Substitutions in a minibinder against RdfA

The target is rod-determining factor RdfA from an unclassified Halorubrum, possibly one domain of it: MPTEEDLQQDSDGAQQPKQQTLDGDTAEIDYKESSSSQGAKVRRVIRKYNLDGLGQELKQKYTGPGRRWSLRELEEEFNLEVLDHSTRGAQVKEEEYHDCIQRLKSNDRELTQERLRLLGVDGKEVLNDMVTYETIRLYLKNFHGATAQERFVSPSKSAETVELLHHRLRRVLSDILERHHRRDEVPAEPEIDSTVGVVCPDCGATVSAVKYLQLQTCPNCL

The starting binder is an 89-residue miniprotein: SPEDWGIKLDIGGGKKVYYSDVLLAFALANLETDDEEEQVKFAKDFLAQEYPEVNEVISDKRMLKALRAYRDYQEDEDKKEEFIKAFTG

The predicted pose of the binder on its target:
């Protein structure tokens, strides 16, 4: 059994479109547009299954604010909506959807189609209409102008990460010292005295890194 | 919240991990990459440095489920128990 990419993309261009830039430009652009590699399958499937508003929902979940959805989470959500609207009113659980996708990846296509048929789904048509996360990425880029911001983390979440790193440092160091003490390689088990500070570029004070991040400014300059 | 960081979570196979190390693994994975598959690999590799049995006991599927629950929890404190449950199986 072929992989999910081998099982069928409804359009030849759903995977990895290529944009070629030449002096003439127009001929290469026309070919790429006709291939549907630009994520156009998502638009067709939204129309086919009457999923009005899903395109905007995907954009909002992808870009934030708040909990940002990954492209793979959006793939799963999109394909679940397709499956749900094709079941003639039957509710499909997320666990059953996930199982179906995993079986496609494992080359169990015939079993997957039979399982979908038992759920009341036209399995061949629905599987052909499913999309990949790459297709969703191209759709969001080309039809919504949307790309994810790189690794956004709020200052307060960053402060918590620093606190967690410091906590681990103290625990691991304590374990190291205890082990070497038990082996008589150090004379006593010392108390650990550690802090995480930064030097403020404006006033020169050494201040808590955690407080600097939490307050989003130097606590001494405040 | 730091009051729970000393708690150990049972991961199966008679093995436990510190809750604070689980939080750190996912926080660092999110800093490392935006790709969920890479985040799962990173988090498992990070935990395996201290807890080698993680690679045998926790499937990639379970780690992905826990990663997604972690994201929910980071935006809603009421999701903490769902996150812990997803990680502990």
């Amino acid at each position: 059994m072929p992989t999910e990419e081998d099982l069928q993309q409804d359009s030849d261009g759903a995977q990895q479109p290529k944009q070629q830039t030449l002096d003439g430009d127009t001929a290469e652009i026309d070919y790429k547009e006709s291939s549907s590699s630009q994520g156009a399958k998502v638009r067709r499937v939204i129309r086919k299954y009457n999923l009005d508003g899903l395109g905007q929902e995907l954009k909002q979940k992808y870009t934030g604010p708040g909990r940002r959805w990954s492209l793979r989470e959006l793939e799963e959500e999109f394909n679940l909506e397709v499956l749900d609207h094709s079941t003639r009113g039957a509710q499909v659980k997320e666990e059953e959807y996930h199982d179906c996708i995993q079986r496609l990846k494992s080359n169990d296509r015939e079993l997957t189609q039979e399982r979908l048929r038992l759920l009341g789904v036209d399995g061949k048509e629905v599987l052909n209409d499913m999309v990949t996360y790459e297709t969703i990425r191209l759709y969001l880029k080309n039809f919504h102008g949307a790309t994810a911001q790189e690794r956004f983390v709020s200052p307060s979440k960053s402060a918590e990460t620093v606190e967690l790193l410091h906590h681990r440092l103290r625990r691991v160091l304590s374990d190291i010292l205890e082990r070497h003490h038990r082996r008589d390689e150090v004379p006593a088990e010392p108390e650990i005295d550690s802090t995480v500070g930064v030097v403020c570029p404006d006033c020169g004070a050494t201040v808590s890194a955690v407080k600097y991040l939490q307050l989003q400014t130097c606590p001494n300059c405040l | 919240s730091p009051e729970d960081w000393g708690i150990k979570l049972d991961i199966g196979g008679g093995k436990k991990v510190y809750y604070s190390d689980v939080l750190l693994a996912f926080a660092l994975a999110n800093l490392e990459t935006d790709d969920e598959e890479e985040q799962v690999k990173f988090a498992k590799d990070f935990l395996a440095q201290e807890y080698p049995e993680v690679n045998e006991v926790i499937s990639d599927k379970r780690m992905l489920k826990a990663l997604r629950a972690y994201r929910d929890y980071q935006e809603d404190e009421d999701k903490k128990e769902e996150f812990i449950k997803a990680f502990t199986g």

All structures and outcomes here are computed predictions, and none comes from an experiment.

The site spans two regions of the target. On one, a helix presents Leu164 and Leu165 to binder Leu23 and Leu24, while its Arg168 and Arg171 pair with binder Asp21. On the other, target Arg67, Ser70, Arg72 and Glu73 meet polar residues of the binder's second and fourth helices. Substitutions always refer to the binder. Each variant is made from, and compared with, the best design so far, called the template.

Pro2Lys+Lys61Glu+Leu67Ile leaves predicted affinity about the same. Lys2, in a loop, adds a salt bridge to target Glu163, while positions 61 and 67 stay out of contact. Elsewhere, binder Asp34 gains a bridge to target Arg151 and binder Asp35 loses one to target Arg72. The starting design remains the template.

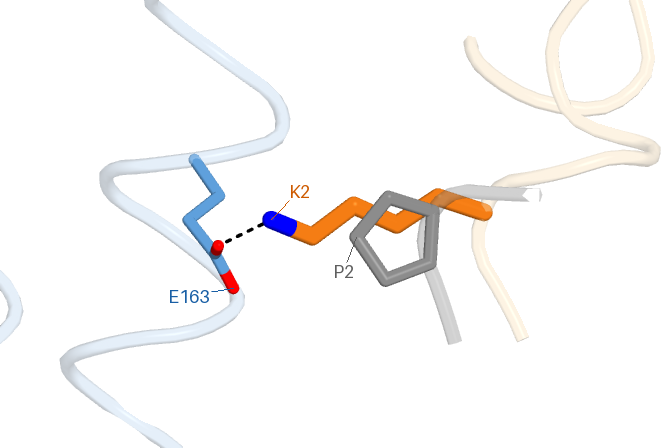
Pro2Lys beside target Glu163, with the old side chain gray, the new one orange and the target blue. Throughout, dashed lines are the polar contacts of just the one model drawn; only those that persist from model to model count as bonds in the text.

Asp21Ser is predicted to weaken binding. The aspartate in the first helix bridges both target Arg168 and Arg171, whereas serine manages only a hydrogen bond to Arg171. The two neighboring positive charges probably need an acidic partner.

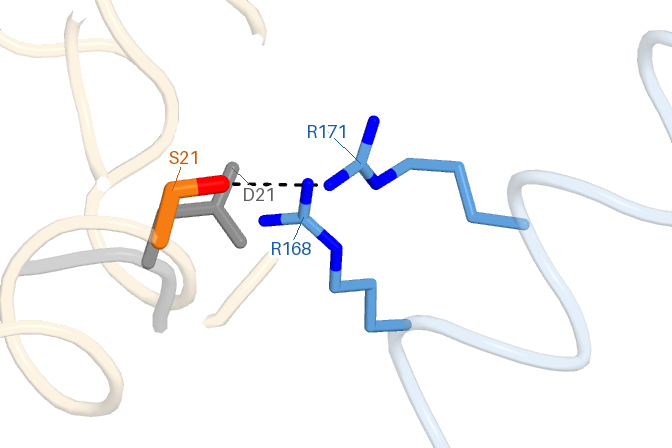
Asp21Ser with target Arg168 and Arg171.

With Ser20Leu, predicted affinity falls. Serine only grazes target Leu164 and His167, and leucine packs against both as well as Arg168. The added contact does not explain the loss, though a bulky nonpolar group may sit poorly beside the charged pairs of binder Asp21.

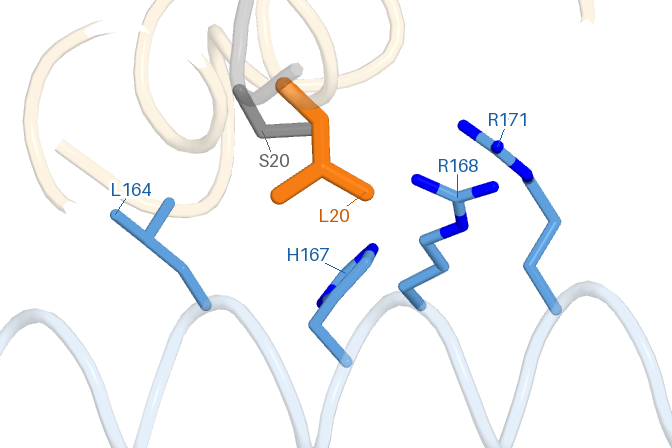
Ser20Leu with target Leu164, His167, Arg168 and Arg171.

Glu36Tyr gives a predicted loss. Glu36, in the second helix, packs on and hydrogen bonds to target Ser70, despite lying near the like charge of target Glu73. Tyrosine hardly reaches Ser70, the binder shifts, and binder Arg68 loses its hold on target Arg67 and Glu73. The glutamate may help set the binder's position.

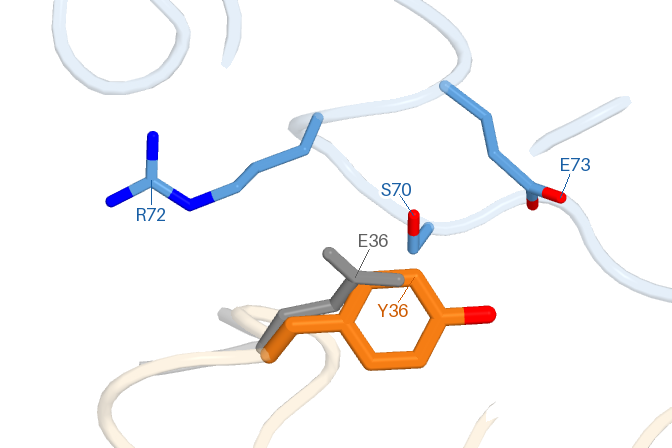
Glu36Tyr with target Ser70, Arg72 and Glu73, the old binder laid onto the new pose.

Pro2Lys+Leu31Glu+Glu37Asp is predicted to strengthen binding. Lys2 again bridges target Glu163, Glu31 keeps the leucine's packing on target Val153, and the shorter Asp37 keeps the bridge to target Arg72 without packing against it. Binder Asp35 loses its own bridge to that arginine. More acid may suit this arginine-rich surface, but no substitution is isolated, and Lys2 has already appeared in a variant with no net effect. This becomes the template.

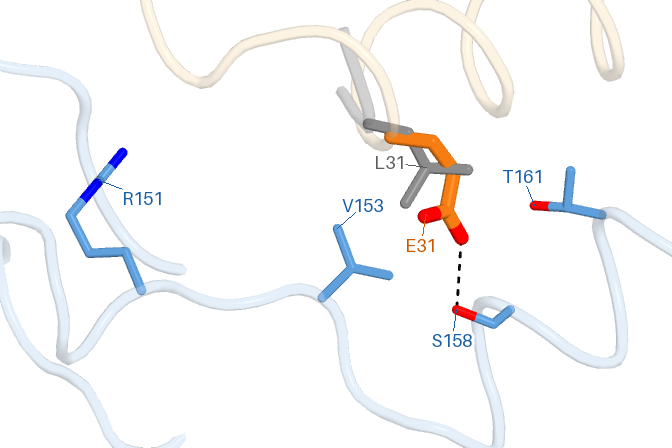
Leu31Glu with target Arg151, Val153, Ser158 and Thr161.

For Glu31Asp+Asp37Thr+Glu75Tyr, predicted affinity is essentially unchanged. Asp31 only brushes target Val153 and Thr161, and Thr37 gives up the bridge to target Arg72. Tyr75 still packs on target Gly66 and Arg67 but cannot pair with Lys157. Binder Asp35 regains its bridge to Arg72, which may offset these losses. The template stays.

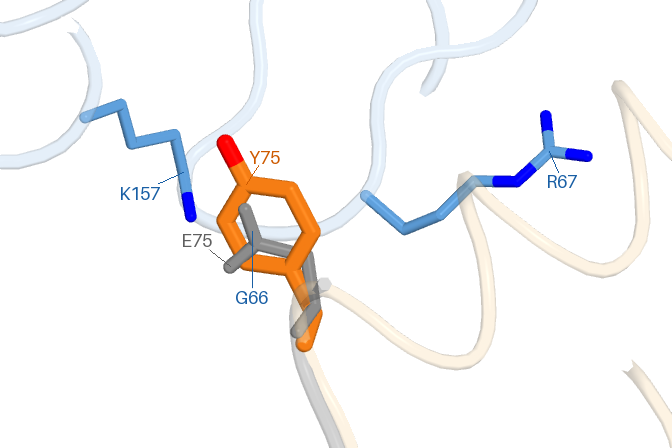
Glu75Tyr with target Gly66, Arg67 and Lys157.

Glu31Asp+Asp34Glu+Glu36Met lowers predicted affinity. The longer Glu34 packs along target Ala148 to Arg151 and hydrogen bonds to the Arg151 backbone, but Asp31 loosens on target Val153 and Met36 loses the bond to target Ser70. The binder moves, and its Arg68 loses contacts with target Arg67, Glu73 and Glu76. The resemblance to Glu36Tyr suggests a role for position 36.

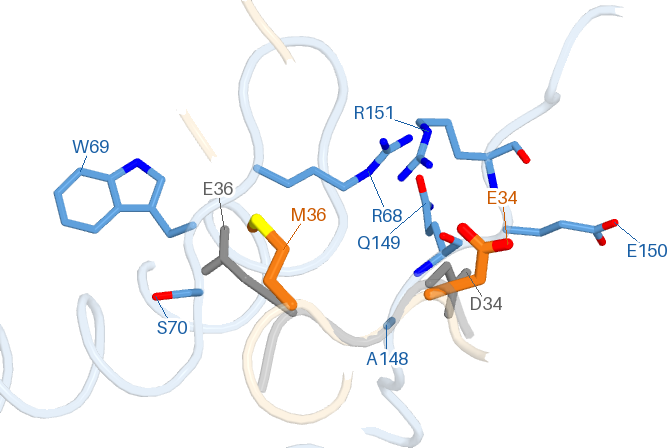
Asp34Glu+Glu36Met with target Arg68 to Ser70 and Ala148 to Arg151, the old binder laid onto the new pose.

Predicted affinity is lower for Asn30Met+Glu36Leu+Phe46Ile. Met30 adds only a faint touch on target Val153, Leu36 cannot hydrogen bond to target Ser70, and Ile46 scarcely reaches target Arg168, against which the phenyl ring packed. The pose changes again, and binder Glu50 loses its bridge to target Arg171. Weakened contacts in both regions could contribute.

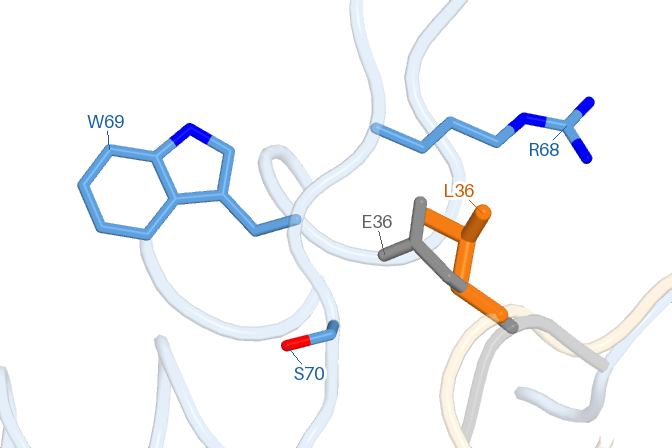
Glu36Leu with target Arg68, Trp69 and Ser70, the old binder laid onto the new pose.

Glu56Lys+Tyr70Phe+Arg71Met brings a predicted gain. Positions 56 and 70 make no steady target contact before or after. Binder Arg71, in the fourth helix, bridges target Glu73 but also lies against the positive Arg67. Methionine keeps the packing on Arg67 and gives up both the bridge and the repulsion, plausibly a good trade, although it is not tested alone. Elsewhere, binder Leu28 packs on target Thr161, Asp34 bridges target Arg151, and Asp37 packs on target Arg72. All three substitutions are carried forward.

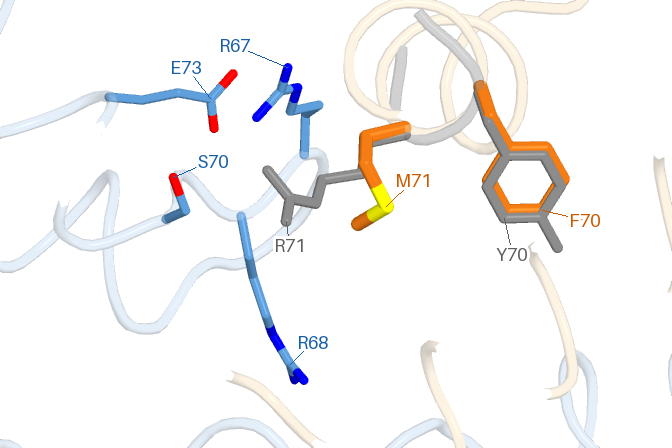
Arg71Met+Tyr70Phe with target Arg67, Arg68, Ser70 and Glu73.

Leu23Tyr+Leu24Phe+Leu28Ala is predicted to weaken binding severely. The three leucines cover target Thr161, Leu164, Leu165 and Arg168, and without them the binder cannot be placed with confidence. Two larger rings and a much smaller alanine probably spoil the fit between the helices, though their separate effects are unknown.

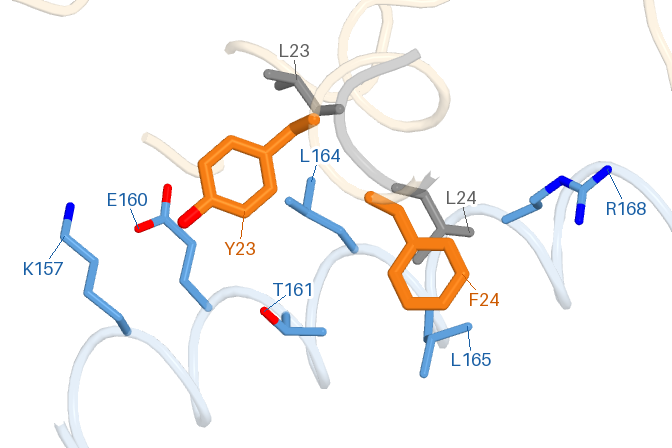
Leu24Phe+Leu23Tyr with target Thr161, Leu164, Leu165 and Arg168.

With Glu31Leu+Asp37Trp+Glu75Trp, predicted affinity falls sharply. Leu31 loses the glutamate's packing on target Val153 and the hydrogen bond it makes to Ser158 in this template. Trp37 leaves target Arg72, and Trp75 trades target Gly66, Arg67 and Lys157 for packing on target Arg68 and Arg151. The binder shifts, gaining contacts with target Phe152 and losing those with Thr161. Positions 37 and 75 tolerated neutral residues earlier, so bulk, or the loss of three acids at once, may be the cause.

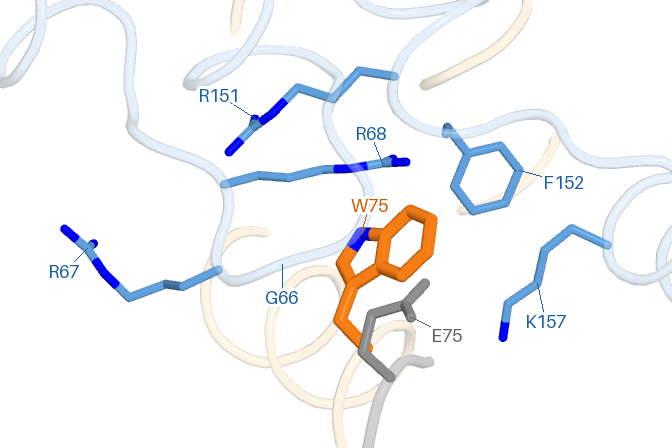
Glu75Trp with target Gly66, Arg67, Arg68, Arg151, Phe152 and Lys157.

Leu23Val+Leu28Gln+Asp35Tyr produces a large predicted loss. Val23 still packs on target Leu164, and Tyr35 gains packing and hydrogen bonds with target Glu134 and Arg137. Polar Gln28, however, leaves target Leu165 and only skims Thr161, while binder Ala27 and Glu31 lose their contacts too. The new loop contacts apparently cannot make up for a looser first helix.

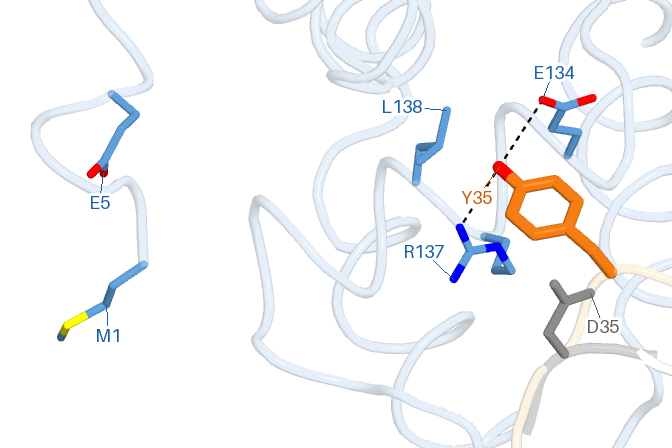
Asp35Tyr with target Glu134, Arg137 and Leu138.

Predicted affinity is far lower with Ser20Tyr+Glu36Gln+Arg68His. Tyr20 replaces a hydrogen bond to target His167 with packing on His167, Arg168 and Arg171 and a bond to Arg171. Gln36 packs on target Ser70 but bonds instead to the backbone of target Arg68. His68 contacts target Arg67 but lacks the arginine's bridges to target Glu73 and Glu76, and the binder is displaced. Changes at 20 and 36 were each unfavorable alone, so the histidine need not be solely responsible.

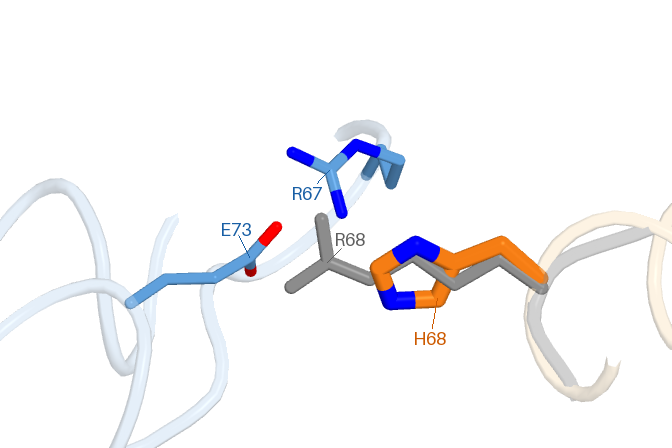
Arg68His with target Arg67 and Glu73, the old binder laid onto the new pose.

Thr33Ile makes no clear difference to predicted binding. Neither side chain at this loop position holds a steady target contact, so the added nonpolar surface probably goes unused. The template is kept.

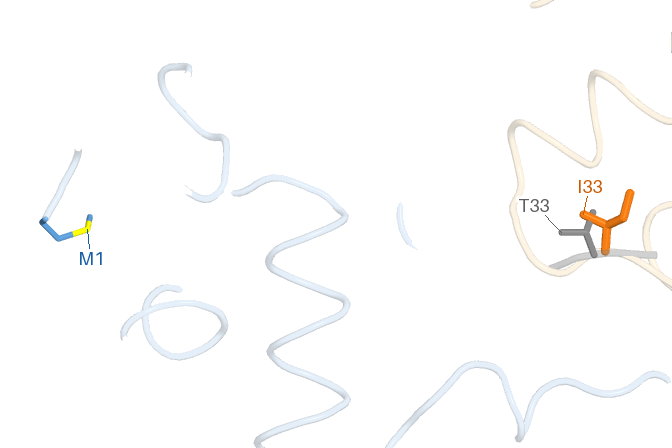
Thr33Ile with target Met1.

With Gln74Trp, predicted affinity rises. Glutamine, in the fourth helix, lies at the edge of contact with target Lys157 and Glu160. Tryptophan packs on Lys157 and makes a backbone hydrogen bond to it. A broad indole ring suits a lysine's long aliphatic chain, which likely explains the gain from this single substitution. It joins the template.

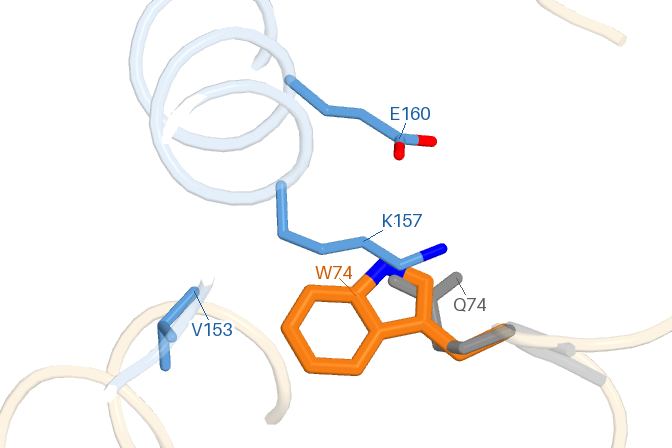
Gln74Trp with target Val153, Lys157 and Glu160.

Lys2Asn+Lys41Ile+Arg68Lys is predicted to weaken binding greatly. Asn2 loses the bridge to target Glu163, while Ile41 finds new packing on target Tyr133, Glu134 and Arg137. Lys68 keeps the positive charge but none of the arginine's contacts with target Arg67, Glu73 and Glu76. The binder shifts and its Glu36 leaves target Ser70. Arginine's longer reach and forked tip may matter here, though this variant does not isolate them.

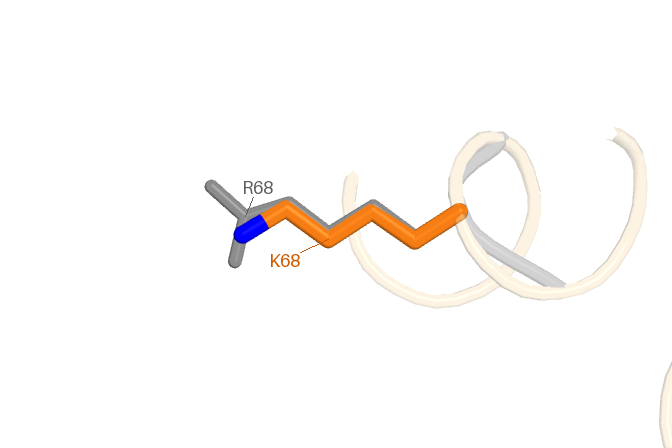
Arg68Lys, with the old binder laid onto the new pose and no target residue close enough to draw.

The best design is the template carrying Pro2Lys+Leu31Glu+Glu37Asp+Glu56Lys+Tyr70Phe+Arg71Met+Gln74Trp. Its interface is modelled with confidence, and its predicted affinity is far higher than that of the start.

Its sequence is: SKEDWGIKLDIGGGKKVYYSDVLLAFALANEETDDEDEQVKFAKDFLAQEYPEVNKVISDKRMLKALRAFMDYWEDEDKKEEFIKAFTG

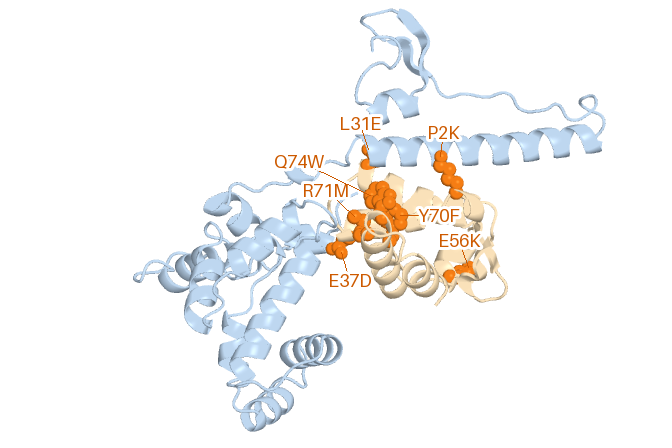
The final complex, with the target pale blue, the binder pale orange and the side chains that differ from the start as orange spheres.

The predictions favor a close-fitting nonpolar patch ringed by matched charges. Binder leucines at 23, 24 and 28, with Trp5 and Ala27, cover the target helix from Thr161 to Arg168. Target Arg168 and Arg171 favor an acid at binder position 21, supported by Phe46 and Glu50, with a small serine at 20. In the other region, the favored binder residues are Glu36 against target Ser70 and Arg68 against target Glu73 and Glu76. Trp74 on target Lys157 is the one gain traced to a single substitution, while Lys2, Glu31, Asp37 and Met71 have support only in combination.

The predictions argue against bulk at binder position 20, loss of the charge at 21, reshaping the leucine patch or making it polar, and placing tryptophans at both 37 and 75. Every variant that replaces binder Glu36 or Arg68 shifts the pose and lowers predicted affinity, and new contacts at the rim do not rescue a design that loses these anchors.